A nanobody against a bacterial polyketide cyclase

The surface that this nanobody covered on a bacterial polyketide cyclase had three parts: the N-terminal strand, a patch of aromatic and polar side chains, and an acidic loop containing a tryptophan. All structures and binding outcomes described here were computed, and none was measured.

Target sequence: MEFSWPEFATSRTVDGRLSWTAEFDSYDQYREVCYYRVRVFDGDRRVGEVTADVGTEFAGDDWTTPAFESELRARIARIAQDAAARFEL

Starting nanobody: QVQLVESGGGLVQAGGSLRLSCAASGFTDNIFEMYWYRQAPGKEREWVAAITVATGRTRYADSVKGRFTISRDNAKNTVYLQMNSLKPEDTAVYYCNVKAFVSPKTIAGYWGQGTQVTVSA

This is the structural model for those sequences.
């Protein structure tokens, strides 16, 4: 059984004005943090890029299970959404 | 070739102790986490304990907290489970599980064959 870091399709901000993608960049096993590159778009134009970091220490058991993957995906999405929203003025 | 070999199981009276070992070989410094699971007859396999290789951080299922201790020998790629104050409810086959990076984006899991622990009343 293999675990791969979540991938994100293009998503929209809450008010729908901007869109974002999030791509896995790296995992720091010493800090127990994964890093995602979040790119933010207005239509086809990229308006920003930030690094989102998500700690993986919240796993109380085996964090490569489907249950953990779902929670990790939700956490990364929340951080990416928040980062993208900072470009809505 | 990757190989996981558990040992140290056996028959013990309630209140007794056992120390399980899992020797991991064939890994190229790519082990990310090591785990103990157990499976009692007729029940699903359940997580017992975990240790993160890079940091040494440990985690335990509520049912074993304070009684079991997971540890690792860095020099030997061996993980241990010290089981104290054993109860009949701890009777199960205990499995070693290793998660390792097989690429920057992918973690694969590997299972041992298991070792039987039987705790008599």
């Amino acid at each position: 059984m293999e675990f791969s870091w979540p991938e994100f399709a293009t998503s929209r901000t809450v008010d729908g004005r901007l869109s974002w993608t999030a791509e896995f960049d790296s995992y720091d096993q010493y800090r127990e943090v994964c890093y995602y590159r979040v790119r933010v778009f207005d239509g086809d134009r990229r308006v920003g890029e930030v690094t989102a970091d998500v700690g993986t220490e919240f796993a109380g058991d085996d964090w490569t299970t489907p249950a953990f993957e779902s929670e990790l995906r939700a956490r990364i999405a929340r951080i990416a959404q928040d980062a993208a929203a900072r470009f809505e003025l | 070739q990757v190989q996981l070999v558990e040992s140290g199981g056996g028959l013990v009276q309630a209140g007794g102790s056992l120390r399980l070992s899992c020797a991991a070989s064939g890994f190229t410094d790519n082990i990310f986490e090591m785990y103990w699971y157990r499976q009692a007859p007729g029940k699903e396999r359940e997580w017992v304990a975990a240790i993160t290789v890079a940091t040494g951080r440990t985690r335990y299922a509520d049912s074993v907290k304070g009684r079991f201790t997971i540890s690792r020998d860095n020099a030997k790629n061996t993980v241990y489970l010290q089981m104290n104050s054993l109860k009949p409810e701890d009777t199960a086959v205990y499995y070693c599980n290793v998660k390792a990076f097989v690429s920057p984006k992918t973690i694969a899991g590997y299972w041992g064959q298991g070792t039987q622990v039987t705790v008599s009343a």

Residues are numbered sequentially along each chain, not by an antibody scheme. At the start, the binder's CDR3 ran alongside the target's N-terminal strand, while CDR1, CDR2 and two framework residues covered the patch and loop. Each design was made from, and compared with, the best so far, called the template.

The first design, F32Y/Y35W/R57G, ranked worse than the start. In CDR1, Phe32 had rested on the target's Tyr27 and Trp63, and Tyr35 on its Asp62. In CDR2, Arg57 had formed a salt bridge with the target's Glu32. The model could not place the variant reliably, perhaps because the rings grew while glycine removed the charge pair. The template stayed.

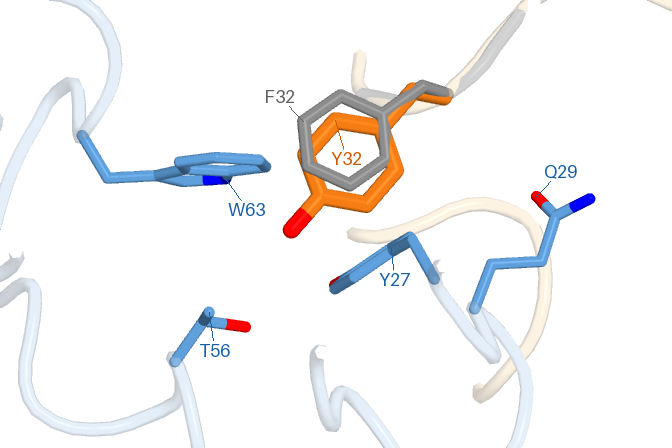
F32Y laid onto the template's pose near the target's Tyr27, Gln29 and Trp63, with the old side chain gray, the new one orange and target residues blue. Each close-up shows one of several predicted models, with close polar atoms joined by dashes; the description keeps to bonds found in a majority of the models.

With T55S/R59M/K99N, computed binding went up greatly. In CDR3, Lys99 had formed a salt bridge with the target's Asp62, whereas Asn99 hydrogen-bonded to both Asp62 and the Trp63 backbone. In CDR2, Met59 lay against the target's Ala59 and Gly60, giving up arginine's backbone hydrogen bonds, and Ser55 lost threonine's hold on the target's Tyr30 and Glu32. The binder's Tyr35 gained a hydrogen bond to the Asp61 backbone, though its Phe32, Tyr37 and Trp47 lost contacts. Shorter, neutral side chains may have let the acidic loop settle closer, but no single change could be credited. This became the template.

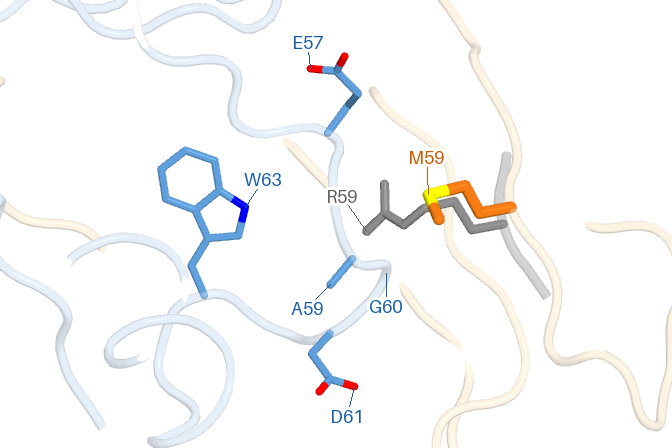
R59M beside the target's Glu57, Ala59, Gly60, Asp61 and Trp63.

F101Y/I107G/G109R, all in CDR3, ranked far worse and was dropped. Phe101 had lain on the target's Tyr27 and Gln29. Ile107 and Gly109 had paired backbone to backbone with the target's Phe3 and Met1, and the isoleucine side chain had nestled against its Phe3 and Trp63. No dependable complex emerged. Glycine at 107 removed that hydrophobic anchor, and arginine may have crowded position 109.

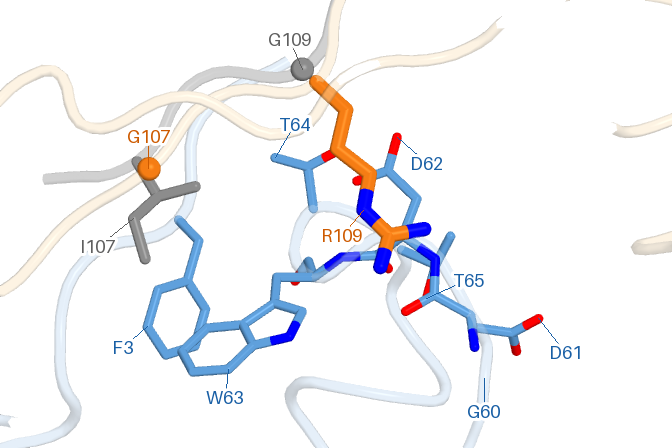
G109R and I107G on the template's pose, near the target's Phe3, Asp62, Trp63 and Thr64.

E33I/M59R/N99A was much less likely to bind, by the model, and was set aside. Glu33 in CDR1 had only grazed the target's Trp63, and Met59 had covered its Ala59 and Gly60. The new pose was uncertain, but alanine at 99 could not supply asparagine's hydrogen bonds to the acidic loop, a plausible cause.

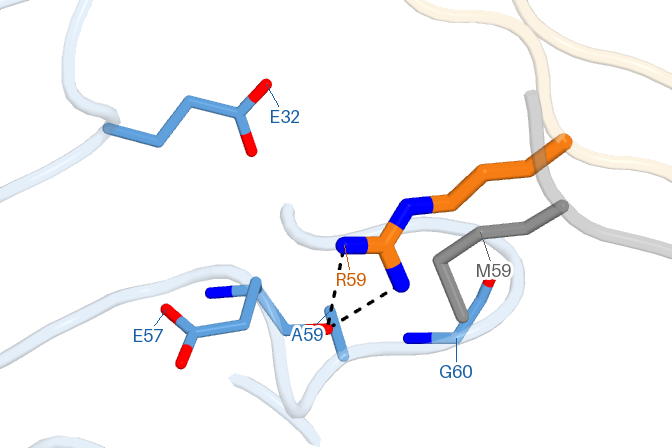
M59R with the target's Glu32, Glu57, Ala59 and Gly60.

Computed binding fell steeply for S55T/N97W/T106H, leaving the template in place. The binder's Ser55 had just reached the target's Glu32, and its Thr106 had leaned on Glu2. Asn97, at the base of CDR3, had hydrogen-bonded to the target's Asp62. With no trustworthy pose to inspect, one could only infer that tryptophan was too bulky for this polar site.

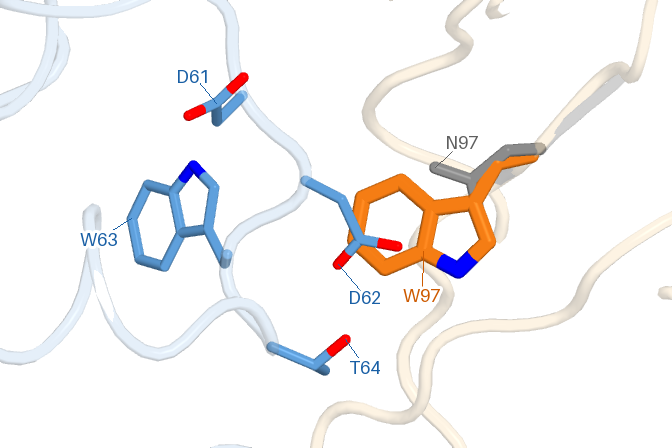
N97W on the template's pose, beside the target's Asp61, Asp62, Trp63 and Thr64.

A54G/N97V was expected to hurt badly and was not kept. Ala54 in CDR2 had touched the target's Gln29 and Tyr30, and glycine removed its methyl group. Valine, though near asparagine in size, could not hydrogen-bond to the target's Asp62. The binder found no settled position, and both replacements of Asn97 were consistent with a need for a small polar group.

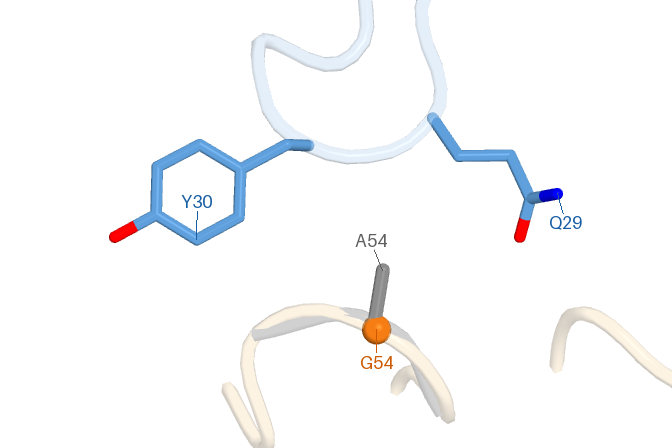
A54G on the template's pose, facing the target's Gln29 and Tyr30.

P104V/K105R/G109S, in CDR3, ranked better. Pro104 had made a backbone hydrogen bond to the target's Trp5, which Val104 only brushed. Arg105 kept lysine's backbone pairing with Trp5 and traded packing on the target's Phe24 for a salt bridge to its Glu7. Ser109 kept the pairing with the target's Met1, adding a hydrogen bond to Asp62 and contact with Thr64. The binder's Phe32 also reached Gln29. The added polar links to acidic residues probably helped, and this design became the template.

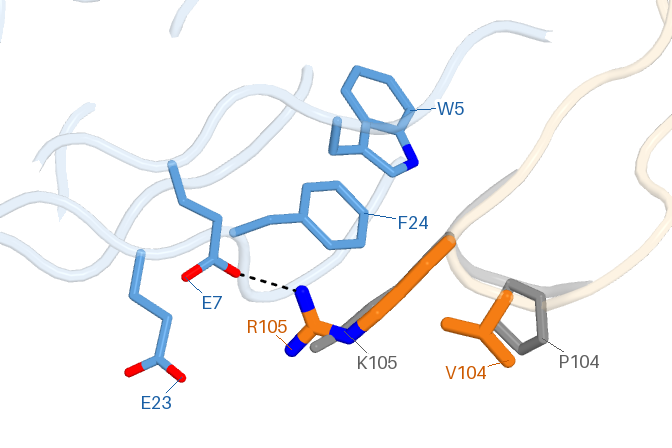
K105R and P104V near the target's Trp5, Glu7, Glu23 and Phe24.

F32P/S55T/S109T ranked far below the template and was discarded. Proline removed the binder ring that had lain on the target's Gln29 and Trp63, and restricted the CDR1 backbone. Threonine added a methyl group both at 55, near the target's Glu32, and at 109, against its Asp62 and Thr64. The prediction gave no firm arrangement, so blame could not be assigned.

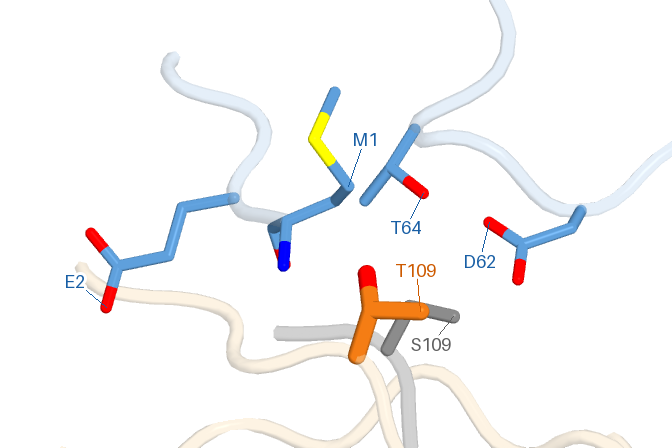
S109T on the template's pose, among the target's Met1, Glu2, Asp62 and Thr64.

For S55D/N99Q/R105H, computed binding dropped sharply, and the template stood. Aspartate at 55 put a negative charge near the target's Glu32. Glutamine lengthened the amide that had bonded to the target's Asp62 and Trp63, and histidine, short and mostly neutral, was a poor substitute in the salt bridge to its Glu7. Any of these might explain the unresolved pose.

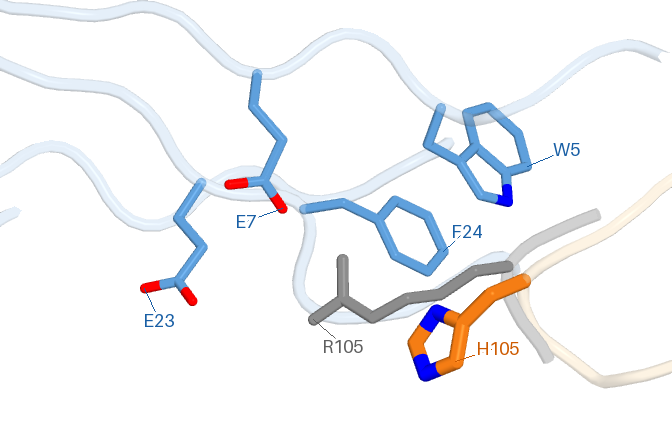
R105H on the template's pose, near the target's Trp5, Glu7 and Phe24.

The model judged E33D/S109M far less likely to bind, so it went no further. In this template the binder's Glu33 hydrogen-bonded to the target's Trp63, which the shorter aspartate might not reach. Methionine at 109 replaced the hydroxyl serving the target's Asp62 with a long nonpolar chain. No reliable placement was found.

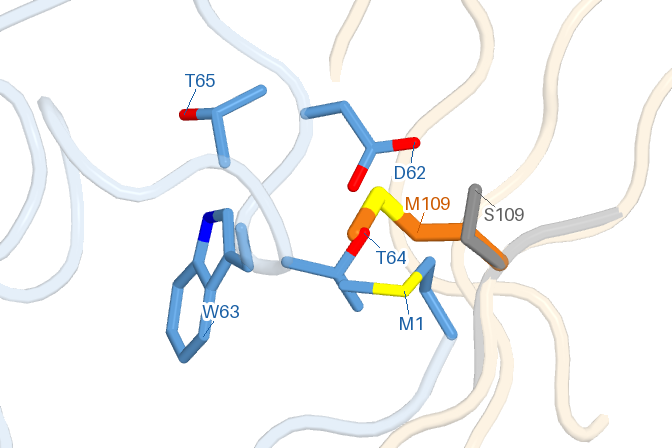
S109M on the template's pose, beside the target's Met1, Asp62 and Thr64.

V102I/I107A/A108P ranked much worse and was rejected. The binder's Val102 and Ala108 had made only glancing contact, around the target's N-terminus. Alanine at 107 shrank the anchor on the target's Phe3 and Trp63, while proline at 108 may have distorted the CDR3 segment that paired with the target's strand. The docking was left uncertain.

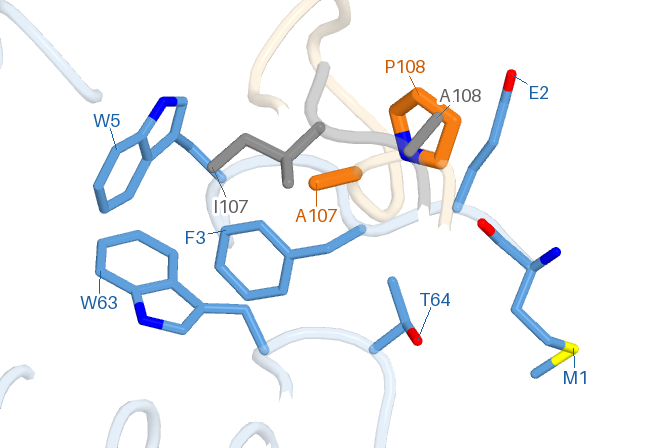
I107A and A108P on the template's pose, near the target's Met1, Glu2, Phe3 and Trp63.

T52G/M59R/N99A was expected to hurt greatly, and the template was retained. Thr52 in CDR2 had scarcely met the target's Glu32. The other changes repeated an earlier pair and again gave no credible complex. Because the starting design had accommodated Arg59, the loss of Asn99's bonds to the acidic loop was the likelier suspect, though it was never tested alone.

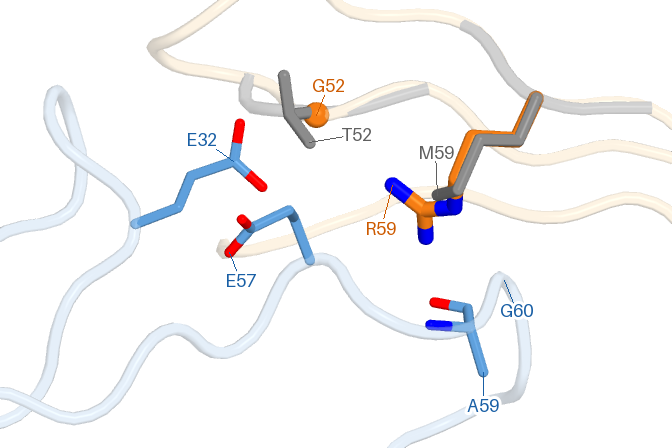
M59R and T52G on the template's pose, with the target's Glu32, Glu57, Ala59 and Gly60.

Computed binding went far down with R57L/F101W, which was also dropped. Leucine at 57, like glycine earlier, could not form the salt bridge to the target's Glu32. Tryptophan at 101 enlarged a ring that had fitted against the target's Tyr27 and Gln29. Lost charge pairing or crowding could account for the model's failure to seat the binder.

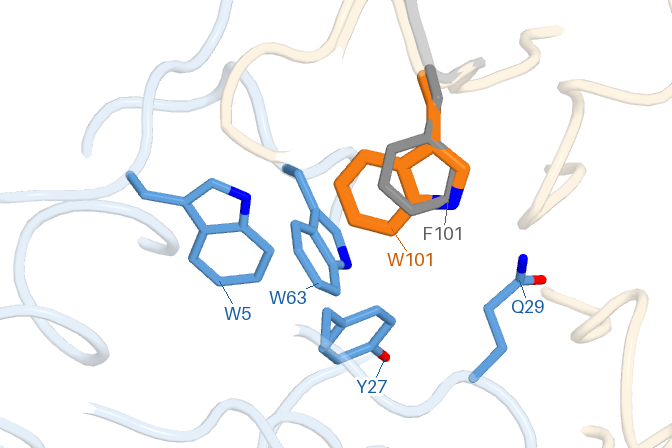
F101W on the template's pose, among the target's Trp5, Tyr27, Gln29 and Trp63.

F32L/S55P ranked far worse, so the template held. Leucine remained hydrophobic but lacked the flat face that the binder's Phe32 had presented to the target's Gln29 and Trp63. Ser55 had made little contact, but proline could have bent CDR2 out of shape. No convincing pose was available to distinguish these ideas.

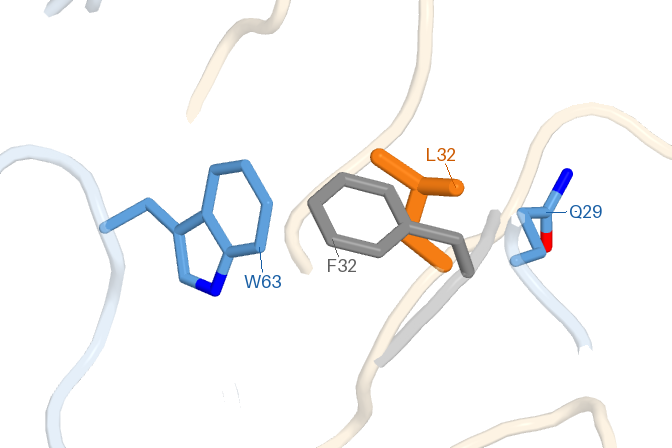
F32L on the template's pose, against the target's Gln29 and Trp63.

E33M/M59I was more likely to bind, by the model, and became the template. Met33 gave up glutamate's hydrogen bond and only skimmed the target's Trp63, while Ile59 touched the target's Ala59 and Gly60 more lightly than methionine had. These contacts did not explain the gain. Removing a negative charge facing an acidic surface may have contributed.

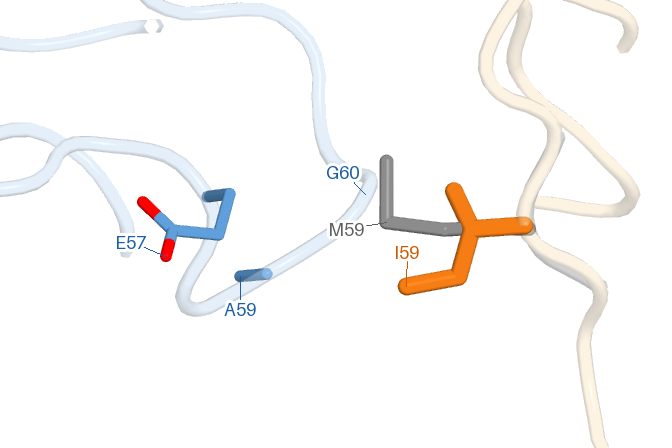
M59I beside the target's Glu57, Ala59 and Gly60.

A50Q/N99R/A108F ranked far worse and was not adopted. Ala50 in CDR2 had sat against the target's Gly60, Asn99 had bonded to its Asp62 and Trp63, and Ala108 had lightly met its Met1, Glu2 and Thr64. The model offered no secure pose. Arginine's charge suited the acidic loop, but all three side chains grew, suggesting crowding.

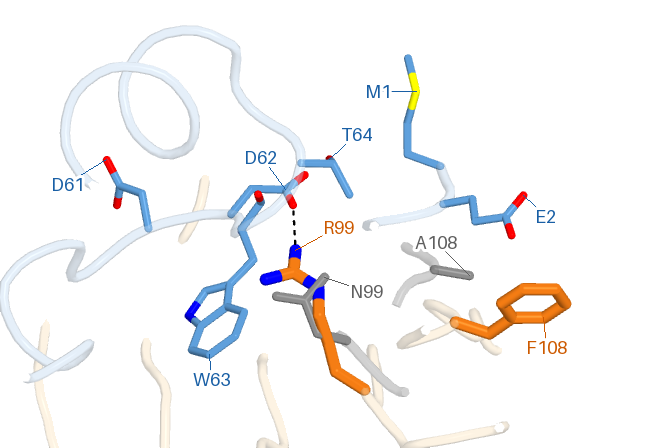
N99R and A108F near the target's Met1, Glu2, Asp62, Trp63 and Thr64.

The best design overall carried E33M/T55S/M59I/K99N/P104V/K105R/G109S as accumulated along the way, with Ile59 standing where the start had arginine. It ranked far better than the start, and its predicted interface was confident.

Final nanobody: QVQLVESGGGLVQAGGSLRLSCAASGFTDNIFMMYWYRQAPGKEREWVAAITVASGRTIYADSVKGRFTISRDNAKNTVYLQMNSLKPEDTAVYYCNVNAFVSVRTIASYWGQGTQVTVSA

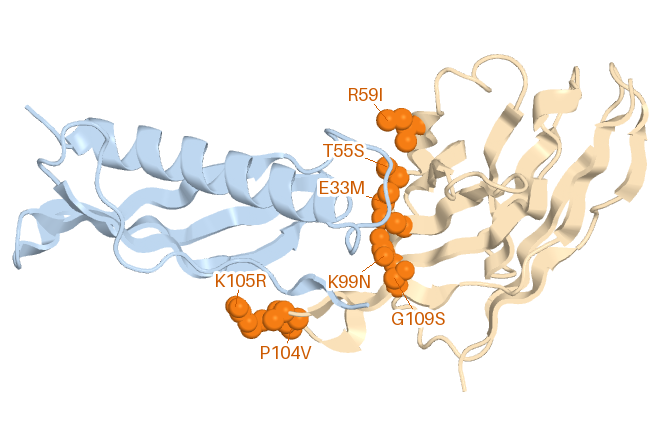
The final complex, with the target pale blue, the binder pale orange and side chains differing from the start as orange spheres.

Because changes always came in groups, the lessons for individual positions remain inferences. The predictions favor surrounding the target's Asp62 with small, neutral hydrogen-bonding side chains, here Asn97, Asn99 and Ser109, with the binder's Tyr35, Tyr37 and Trp47 bonding to that loop's backbone. They favor CDR3 pairing with the target's N-terminal strand, anchored by Ile107 on Phe3 and Trp63, and phenylalanines at binder positions 32 and 101 over the target's Tyr27 and Gln29. Arginines at binder positions 57 and 105 suit the target's Glu32 and Glu7, and nonpolar residues suit binder positions 33 and 59. The predictions argue against bulk or lost hydrogen bonding near the target's Asp62, shrinking the binder's Ile107, putting proline at binder positions 32, 55 or 108, and bringing negative charge toward this acidic surface.